Interviewer: What is the target, and where does the binder sit?

Designer: It is the small ribosomal subunit protein bS6 from Clostridia. An 81-residue minibinder lies across its sheet, reaching nearby loops and a helix. The structures are computed, and each outcome is a prediction from the modelled interface, not a measurement.

Interviewer: The target sequence is: MNKYELCVVLSAKLDDEERAAAIEKIKGFITRYNGTVVEPIEEWGKKRLAYEIQHMKEAYYYFIPFTGDANTPNELEDQVRIMEPVIRYLVVKPEEETAKTKKHEPAAEAVAE

The binder starts as: GKKYEVEIPLKKPKKEVSRRELLRQAFVAAAGAAEEAAKKLPEETKEIQKKAKNLELVELKPGEDKDEYKARFILEVEEED

Predicted complex (target, then binder):
Amino acid sequence: MNKYELCVVLSAKLDDEERAAAIEKIKGFITRYNGTVVEPIEEWGKKRLAYEIQHMKEAYYYFIPFTGDANTPNELEDQVRIMEPVIRYLVVKPEEETAKTKKHEPAAEAVAE
Amino acid sequence: GKKYEVEIPLKKPKKEVSRRELLRQAFVAAAGAAEEAAKKLPEETKEIQKKAKNLELVELKPGEDKDEYKARFILEVEEED
């Protein structure tokens, strides 16, 4: 299982309930594609955009850590890409290369070093 | 869609932070919320950022100074809906 983080920007046009629903939908995609959300989700709140995007000057930033297999990020991205309230997204491996000692996964340990 | 490669210079926080935190800051800048970084981008890059929904992080590397780093992204722009 690999560690990932979804960085996502949601439209400021959504109210609190609509944003929560969008986040729950994203969590559902993660689970659908063999992933597991790692709570807590980081909510950085509303931030000013340096320039206008889609006629908005503000947007909400979320960071959703999760684990999954090698296909989980691509499947998740395909679903998030078509969500109307999502302005931007990015999936990263936050602990890539400099992994902790993984004594139970020798092959992964050799690569991750 | 058309792919563009951009490099964004960033300042590290005053406190020591993890790679994870640096990645988050790089994403915020690439998503248009870092005013200082936006001023340093070429005008054509700003137009690309406005249109790009998909980002791909290519590299995090040290900057010129100890308190700086650079993030290199690929931005993908869909041509029309």

Each edit is made on the working design, the best so far. What does E56S do, where binder Glu56 grazes target Leu90?

Designer: Predicted affinity holds steady, so the starting design stays. Serine also just brushes Leu90, suggesting neither side chain contributes much.

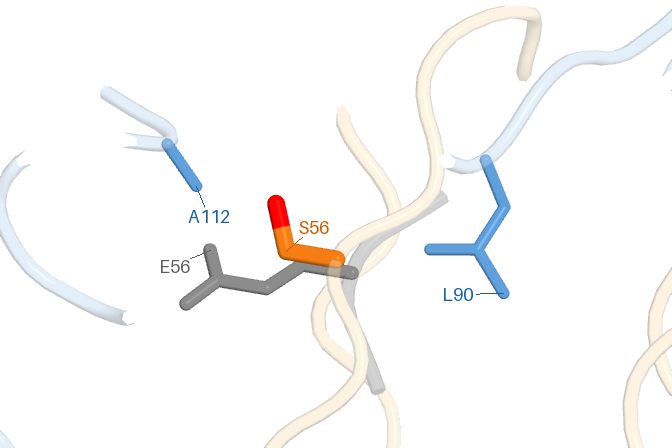
E56S near target Leu90, with the old side chain gray, the new one orange and target residues blue. Each close-up shows one of several predicted models, with close polar atoms joined by dashes; the text follows the consensus of the predictions, so the two can differ.

Interviewer: Binder Asn54 hydrogen-bonds to target Tyr89 and rests against it. What about N54R?

Designer: Predicted affinity rises, and this becomes the working design. Arginine still lies against Tyr89 and adds a salt bridge to target Glu77, the likely source of the gain.

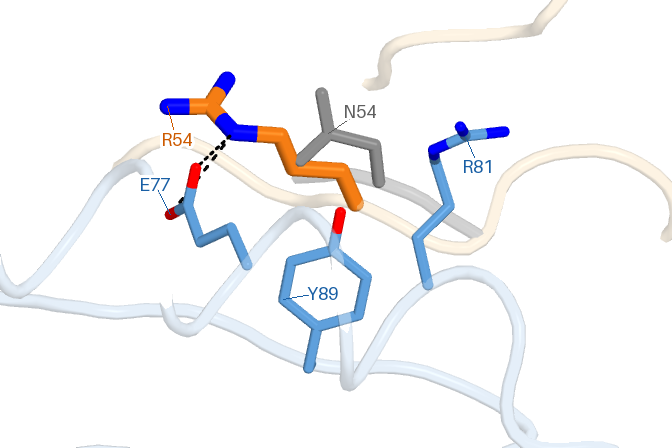
N54R with target Glu77, Arg81 and Tyr89.

Interviewer: K53F replaces a lysine that hydrogen-bonds to the backbone of target Arg81, Met83 and Val86. What follows?

Designer: The modelled interface deteriorates. The binder shifts, and phenylalanine meets target Arg88 while its backbone pairs with target Ile87 and Tyr89. Its ring cannot supply lysine's side-chain hydrogen bonds, which probably explains the loss.

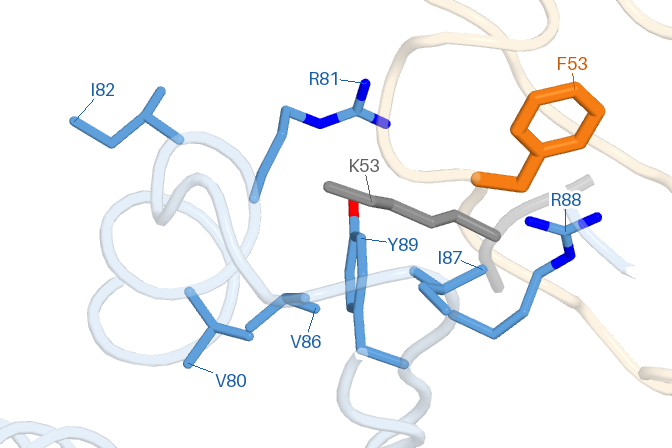
K53F among target Arg81, Val86, Ile87, Arg88 and Tyr89.

Interviewer: In the binder's first helix, Phe27 covers target Cys7, Val8, Val9, Tyr61, Phe63, Tyr89 and Leu90. How does F27Q fare?

Designer: Predicted affinity falls. Glutamine keeps Cys7, Phe63 and Leu90 and reaches target Val92, but loses the rest. It seems unable to cover this hydrophobic patch as the ring does.

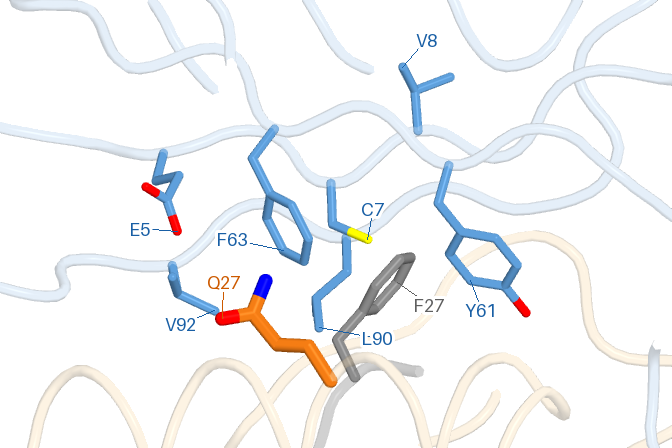
F27Q with target Cys7, Tyr61, Phe63, Leu90 and Val92.

Interviewer: And R24K with A34G? Binder Arg24 forms a salt bridge with target Glu5 and touches Glu42, Trp44 and Phe63, while binder Ala34 skims target Ala50.

Designer: The modelled interface is about as good as before, and neither edit is kept. Lysine pairs with both glutamates and glycine still skims Ala50, so preserving the positive charge may be enough.

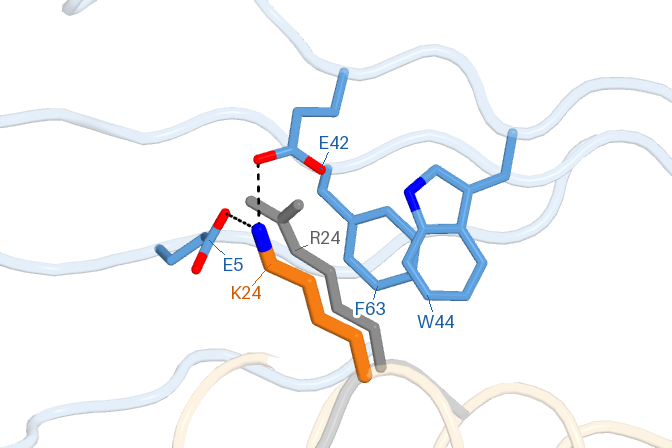
R24K with target Glu5, Glu42, Trp44 and Phe63.

Interviewer: What if F27L replaces the ring on the patch around target Cys7 and Phe63?

Designer: Predicted affinity falls sharply, and the binder has no reliable placement. The broad aromatic ring appears to matter, though the contacts don't explain why leucine fares worse than glutamine.

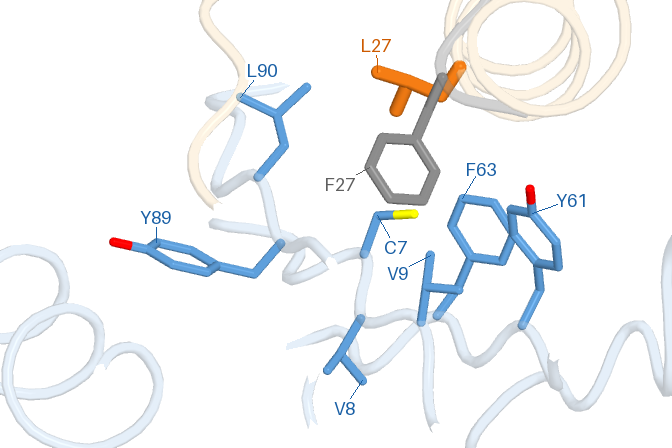
F27L with target Cys7, Tyr61, Phe63 and Leu90.

Interviewer: R54W changes the arginine paired with target Glu77, in the binder's second strand. What happens?

Designer: The modelled interface deteriorates. Tryptophan still leans on target Tyr89, but that apparently cannot make up for the lost salt bridge.

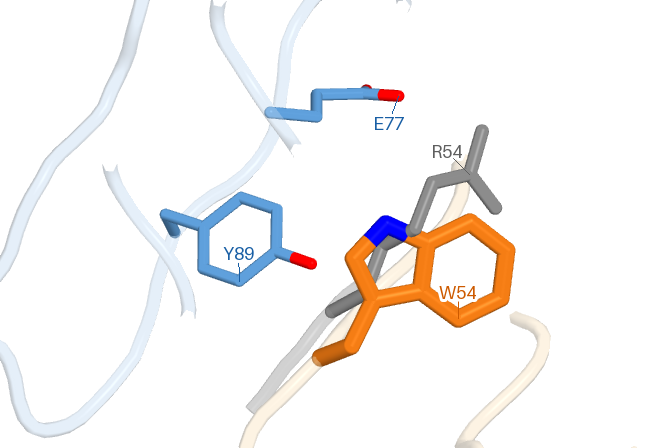
R54W with target Glu77 and Tyr89.

Interviewer: Along that strand, binder Leu55 touches target Arg88 and Leu90, and their neighbor Tyr89 pairs with its backbone. What does L55V do?

Designer: Predicted affinity falls steeply, leaving no dependable model of the complex. Valine is shorter and branches next to the backbone, so it may fit poorly where the strands pair.

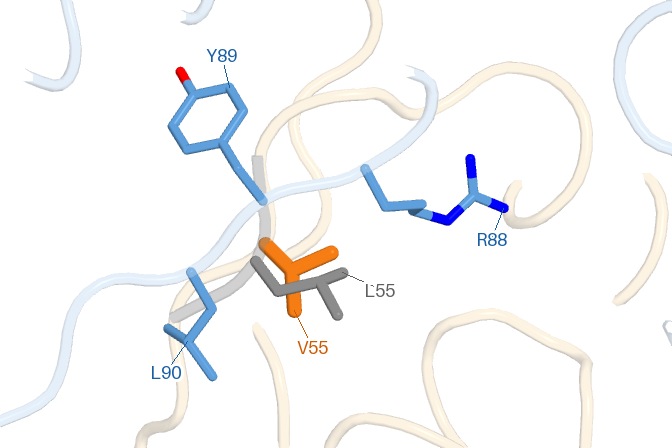
L55V with target Arg88, Tyr89 and Leu90.

Interviewer: Take Q25T with V28E. Both original helix residues touch target Trp44, and the valine also meets target Lys47 and Tyr61.

Designer: The modelled interface deteriorates badly, and the binder's position becomes uncertain. Burying glutamate's charge against aromatic rings is a plausible cause, but neither edit is tested alone.

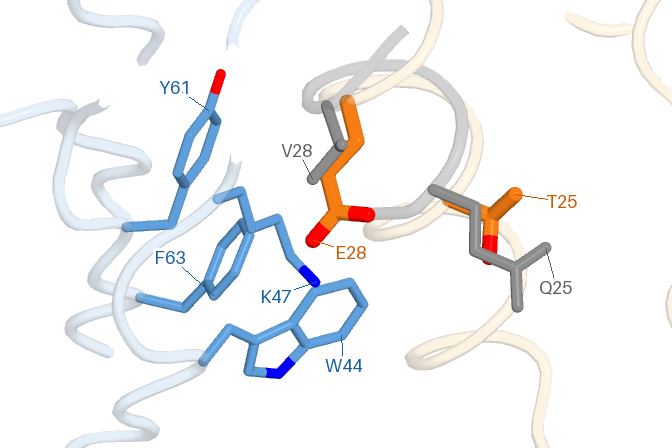
Q25T and V28E, overlaid on the earlier pose, with target Trp44, Lys47 and Tyr61.

Interviewer: What about Q25R alone, where the glutamine lies against target Trp44?

Designer: Predicted affinity is essentially unchanged, so glutamine stays. Arginine makes the same contact, and its charge seems to add nothing.

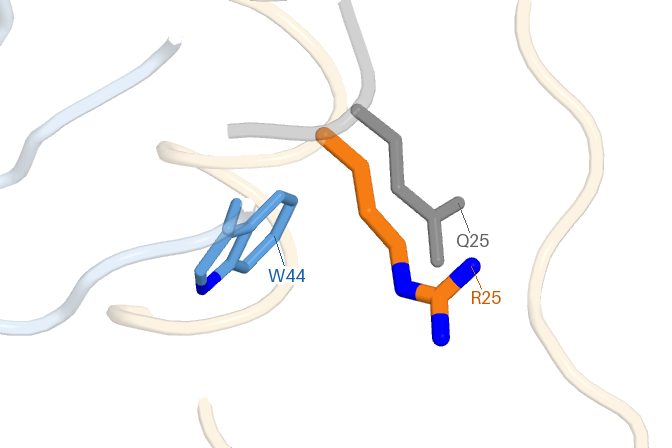
Q25R beside target Trp44.

Interviewer: E56W puts a large ring where glutamate grazes target Leu90. How does that design compare?

Designer: Its predicted affinity falls. Tryptophan reaches target His104, and binder Arg19 gains a hydrogen bond to target Lys93's backbone. However, binder Arg54 now sits near target Arg81, and repulsion may outweigh those additions.

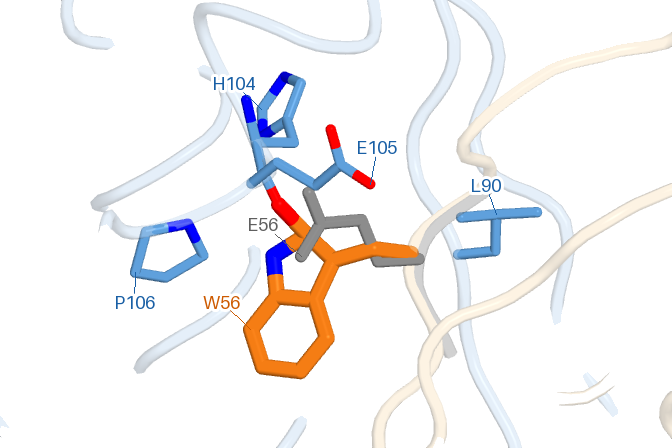
E56W with target Leu90 and His104.

Interviewer: A33W comes with A52E, both in loops. Binder Ala33 touches target Lys47 and Tyr61, and binder Ala52's backbone hydrogen-bonds to target Arg88. What is the result?

Designer: A large fall in predicted affinity, with no trustworthy pose. Either larger side chain might crowd its site, and their effects can't be separated.

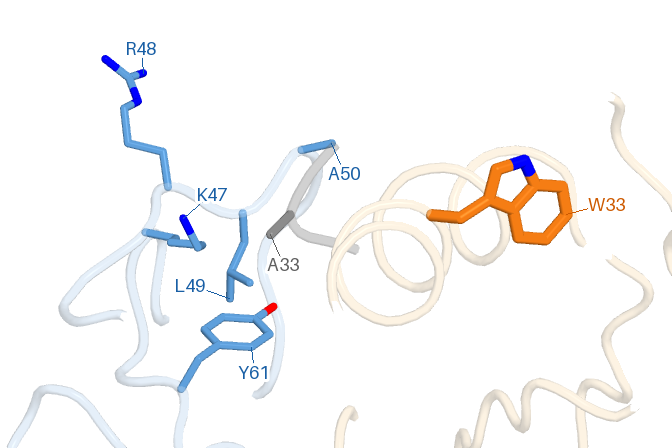
A33W, overlaid on the earlier pose, with target Lys47 and Tyr61.

Interviewer: And A34N, at the loop alanine that skims target Ala50?

Designer: The modelled interface improves, so the working design takes this edit. Asparagine itself hardly contacts Ala50, but the backbones of binder Ala31 and Lys50 gain hydrogen bonds to target Tyr61 and Arg88, respectively. The benefit may be indirect, through the loop's shape.

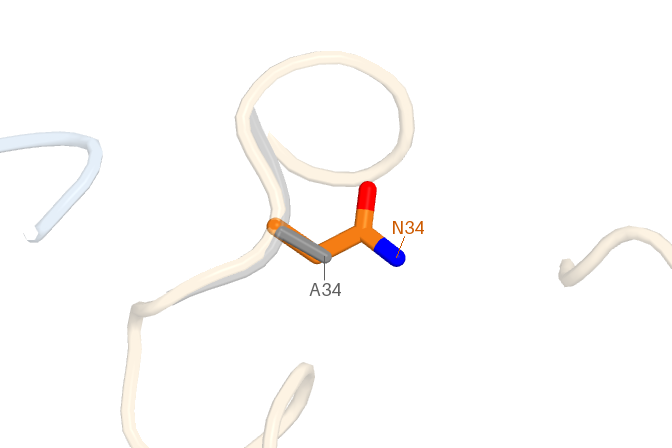
A34N, with no target residue close enough to draw.

Interviewer: L55S returns to the strand leucine that rests on target Arg88 and Leu90. How does serine do there?

Designer: Predicted affinity falls. Serine keeps the backbone pairing with target Tyr89 and adds its own hydrogen bond to that backbone, but leucine's packing is gone. Taken with valine, this suggests the position needs leucine's nonpolar reach and shape.

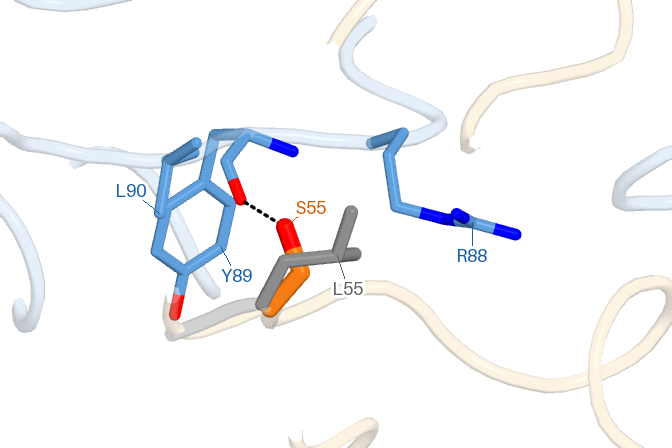
L55S with target Arg88, Tyr89 and Leu90.

Interviewer: What about L23R with A38Y? Binder Leu23 touches target Val92, and binder Ala38, in the second helix, just reaches target Ala50.

Designer: Predicted affinity rises substantially, and both edits join the working design. Arginine lies along target Val92 and Pro94, while tyrosine covers target Ala50 and Tyr51. Broader packing probably helps, though neither edit can take the credit alone.

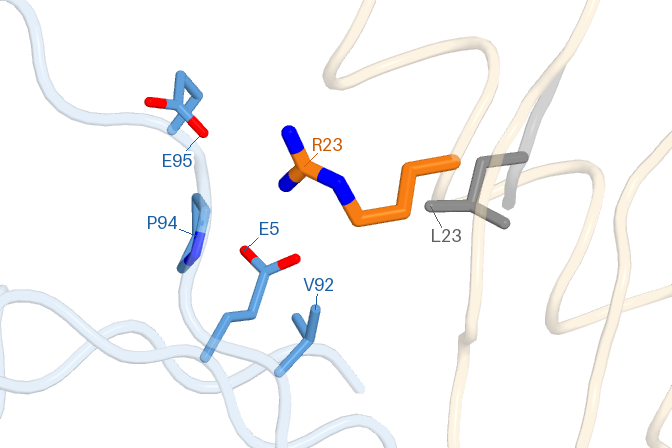
L23R with target Glu5, Val92 and Pro94.

Interviewer: Consider A52Y with E59L. Binder Ala52 has its backbone bond to target Arg88, while binder Glu59, in the second strand, has no lasting target contact.

Designer: The modelled interface deteriorates markedly. Tyrosine adds packing and a hydrogen bond to Arg88, and leucine finds no steady partner. Binder Lys50 loses its backbone bond to Arg88, so the arrangement there may be disturbed, but either edit could be responsible.

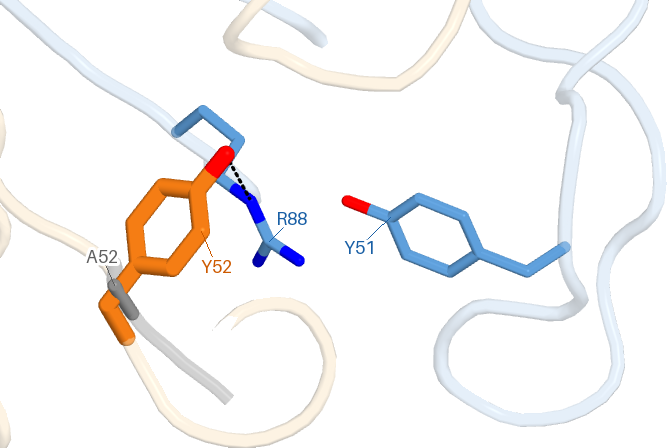
A52Y with target Tyr51 and Arg88.

Interviewer: Binder Glu21 rests on target Trp44 from the first helix, and binder Gly32, in a loop, pairs its backbone with target Ala50. What do E21K and G32A do together?

Designer: Predicted affinity falls a long way. Both contacts survive, and alanine also meets target Tyr51, so the contacts don't account for the loss. The loop may need a backbone shape that glycine adopts more easily, although the charge reversal could also contribute.

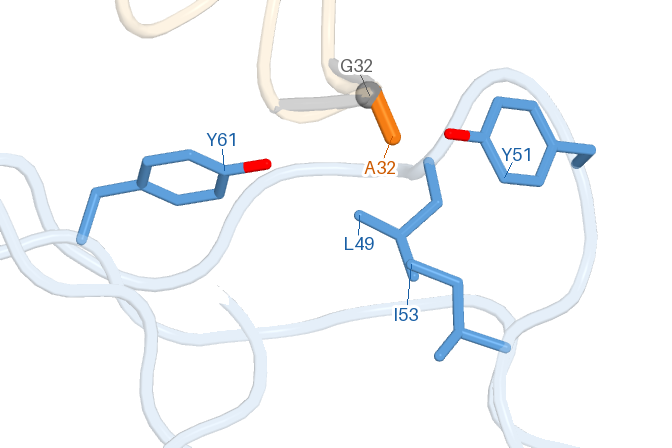
G32A with target Leu49, Tyr51, Ile53 and Tyr61.

Interviewer: How about A31Y with N34S? Binder Ala31 ends the first helix, touching target Arg88 and bonding through its backbone to target Tyr61. Binder Asn34 brushes target Ala50.

Designer: The modelled interface deteriorates severely. Tyrosine makes only glancing contact with target Tyr51, Ile53 and Arg88, and serine still brushes Ala50. The bond to Tyr61 disappears, as do backbone bonds from binder Gln49 and Lys50 to target Tyr51 and Arg88, respectively. The ring may be too bulky here, but giving up asparagine could also cost something.

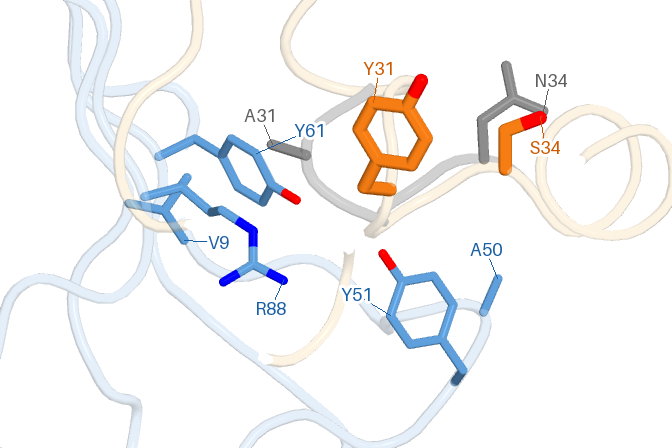
A31Y and N34S with target Ala50, Tyr51, Tyr61 and Arg88.

Interviewer: Binder Arg24 now forms salt bridges with target Glu5 and Glu42 and lies against target Trp44 and Phe63. What does R24I do?

Designer: Predicted affinity falls heavily. Isoleucine keeps both aromatic contacts but neither salt bridge, and a new bridge from binder Arg20 to target Glu42 doesn't compensate. Since the design with lysine here holds level, positive charge is probably what matters.

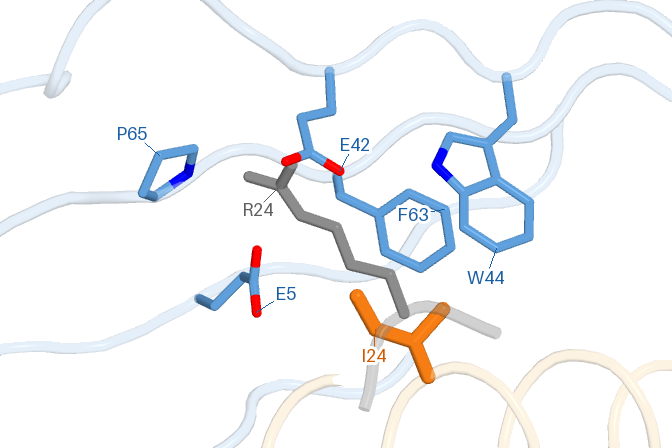
R24I with target Glu5, Glu42, Trp44 and Phe63.

Interviewer: Which design is best overall?

Designer: The one carrying N54R, A34N, L23R and A38Y. Its predicted affinity is far above the starting design's, and its interface is modelled with confidence. Its sequence is: GKKYEVEIPLKKPKKEVSRRELRRQAFVAAAGANEEAYKKLPEETKEIQKKAKRLELVELKPGEDKDEYKARFILEVEEED

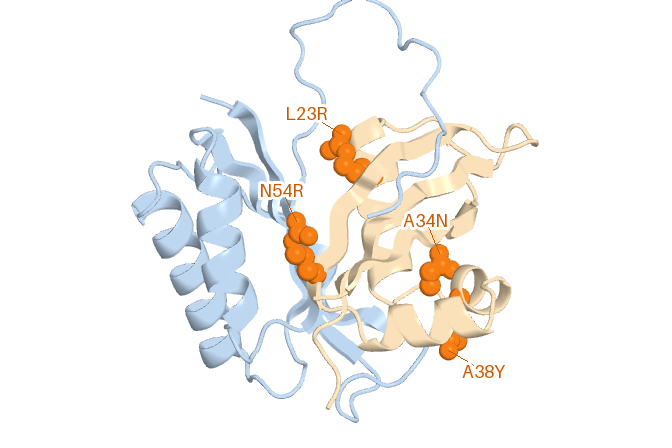
The whole final complex, with the target pale blue, the binder pale orange and the side chains that differ from the start as orange spheres.

Interviewer: So what does this target want from a binder?

Designer: The predictions favor a helix with a nonpolar center and a positive flank. Binder Phe27 lays a broad ring over target Cys7, Tyr61, Phe63 and Leu90, with binder Val28 alongside. Binder position 24 offers arginine or lysine to target Glu5 and Glu42.

They also favor a strand paired with target Tyr89. There, binder Lys53 bonds to the target's backbone, binder Arg54 reaches target Glu77, and binder Leu55 rests on target Arg88 and Leu90. At the edges, binder Arg23 and Tyr38 help as a pair, and binder Asn34 seems to help indirectly.

They disfavor trading those charged side chains for hydrophobic ones, shrinking binder Phe27 or Leu55, and putting tryptophan at binder position 56. A negative charge at 28 and extra bulk at 31, 32, 33 or 52 also look risky, though that evidence comes only from paired edits.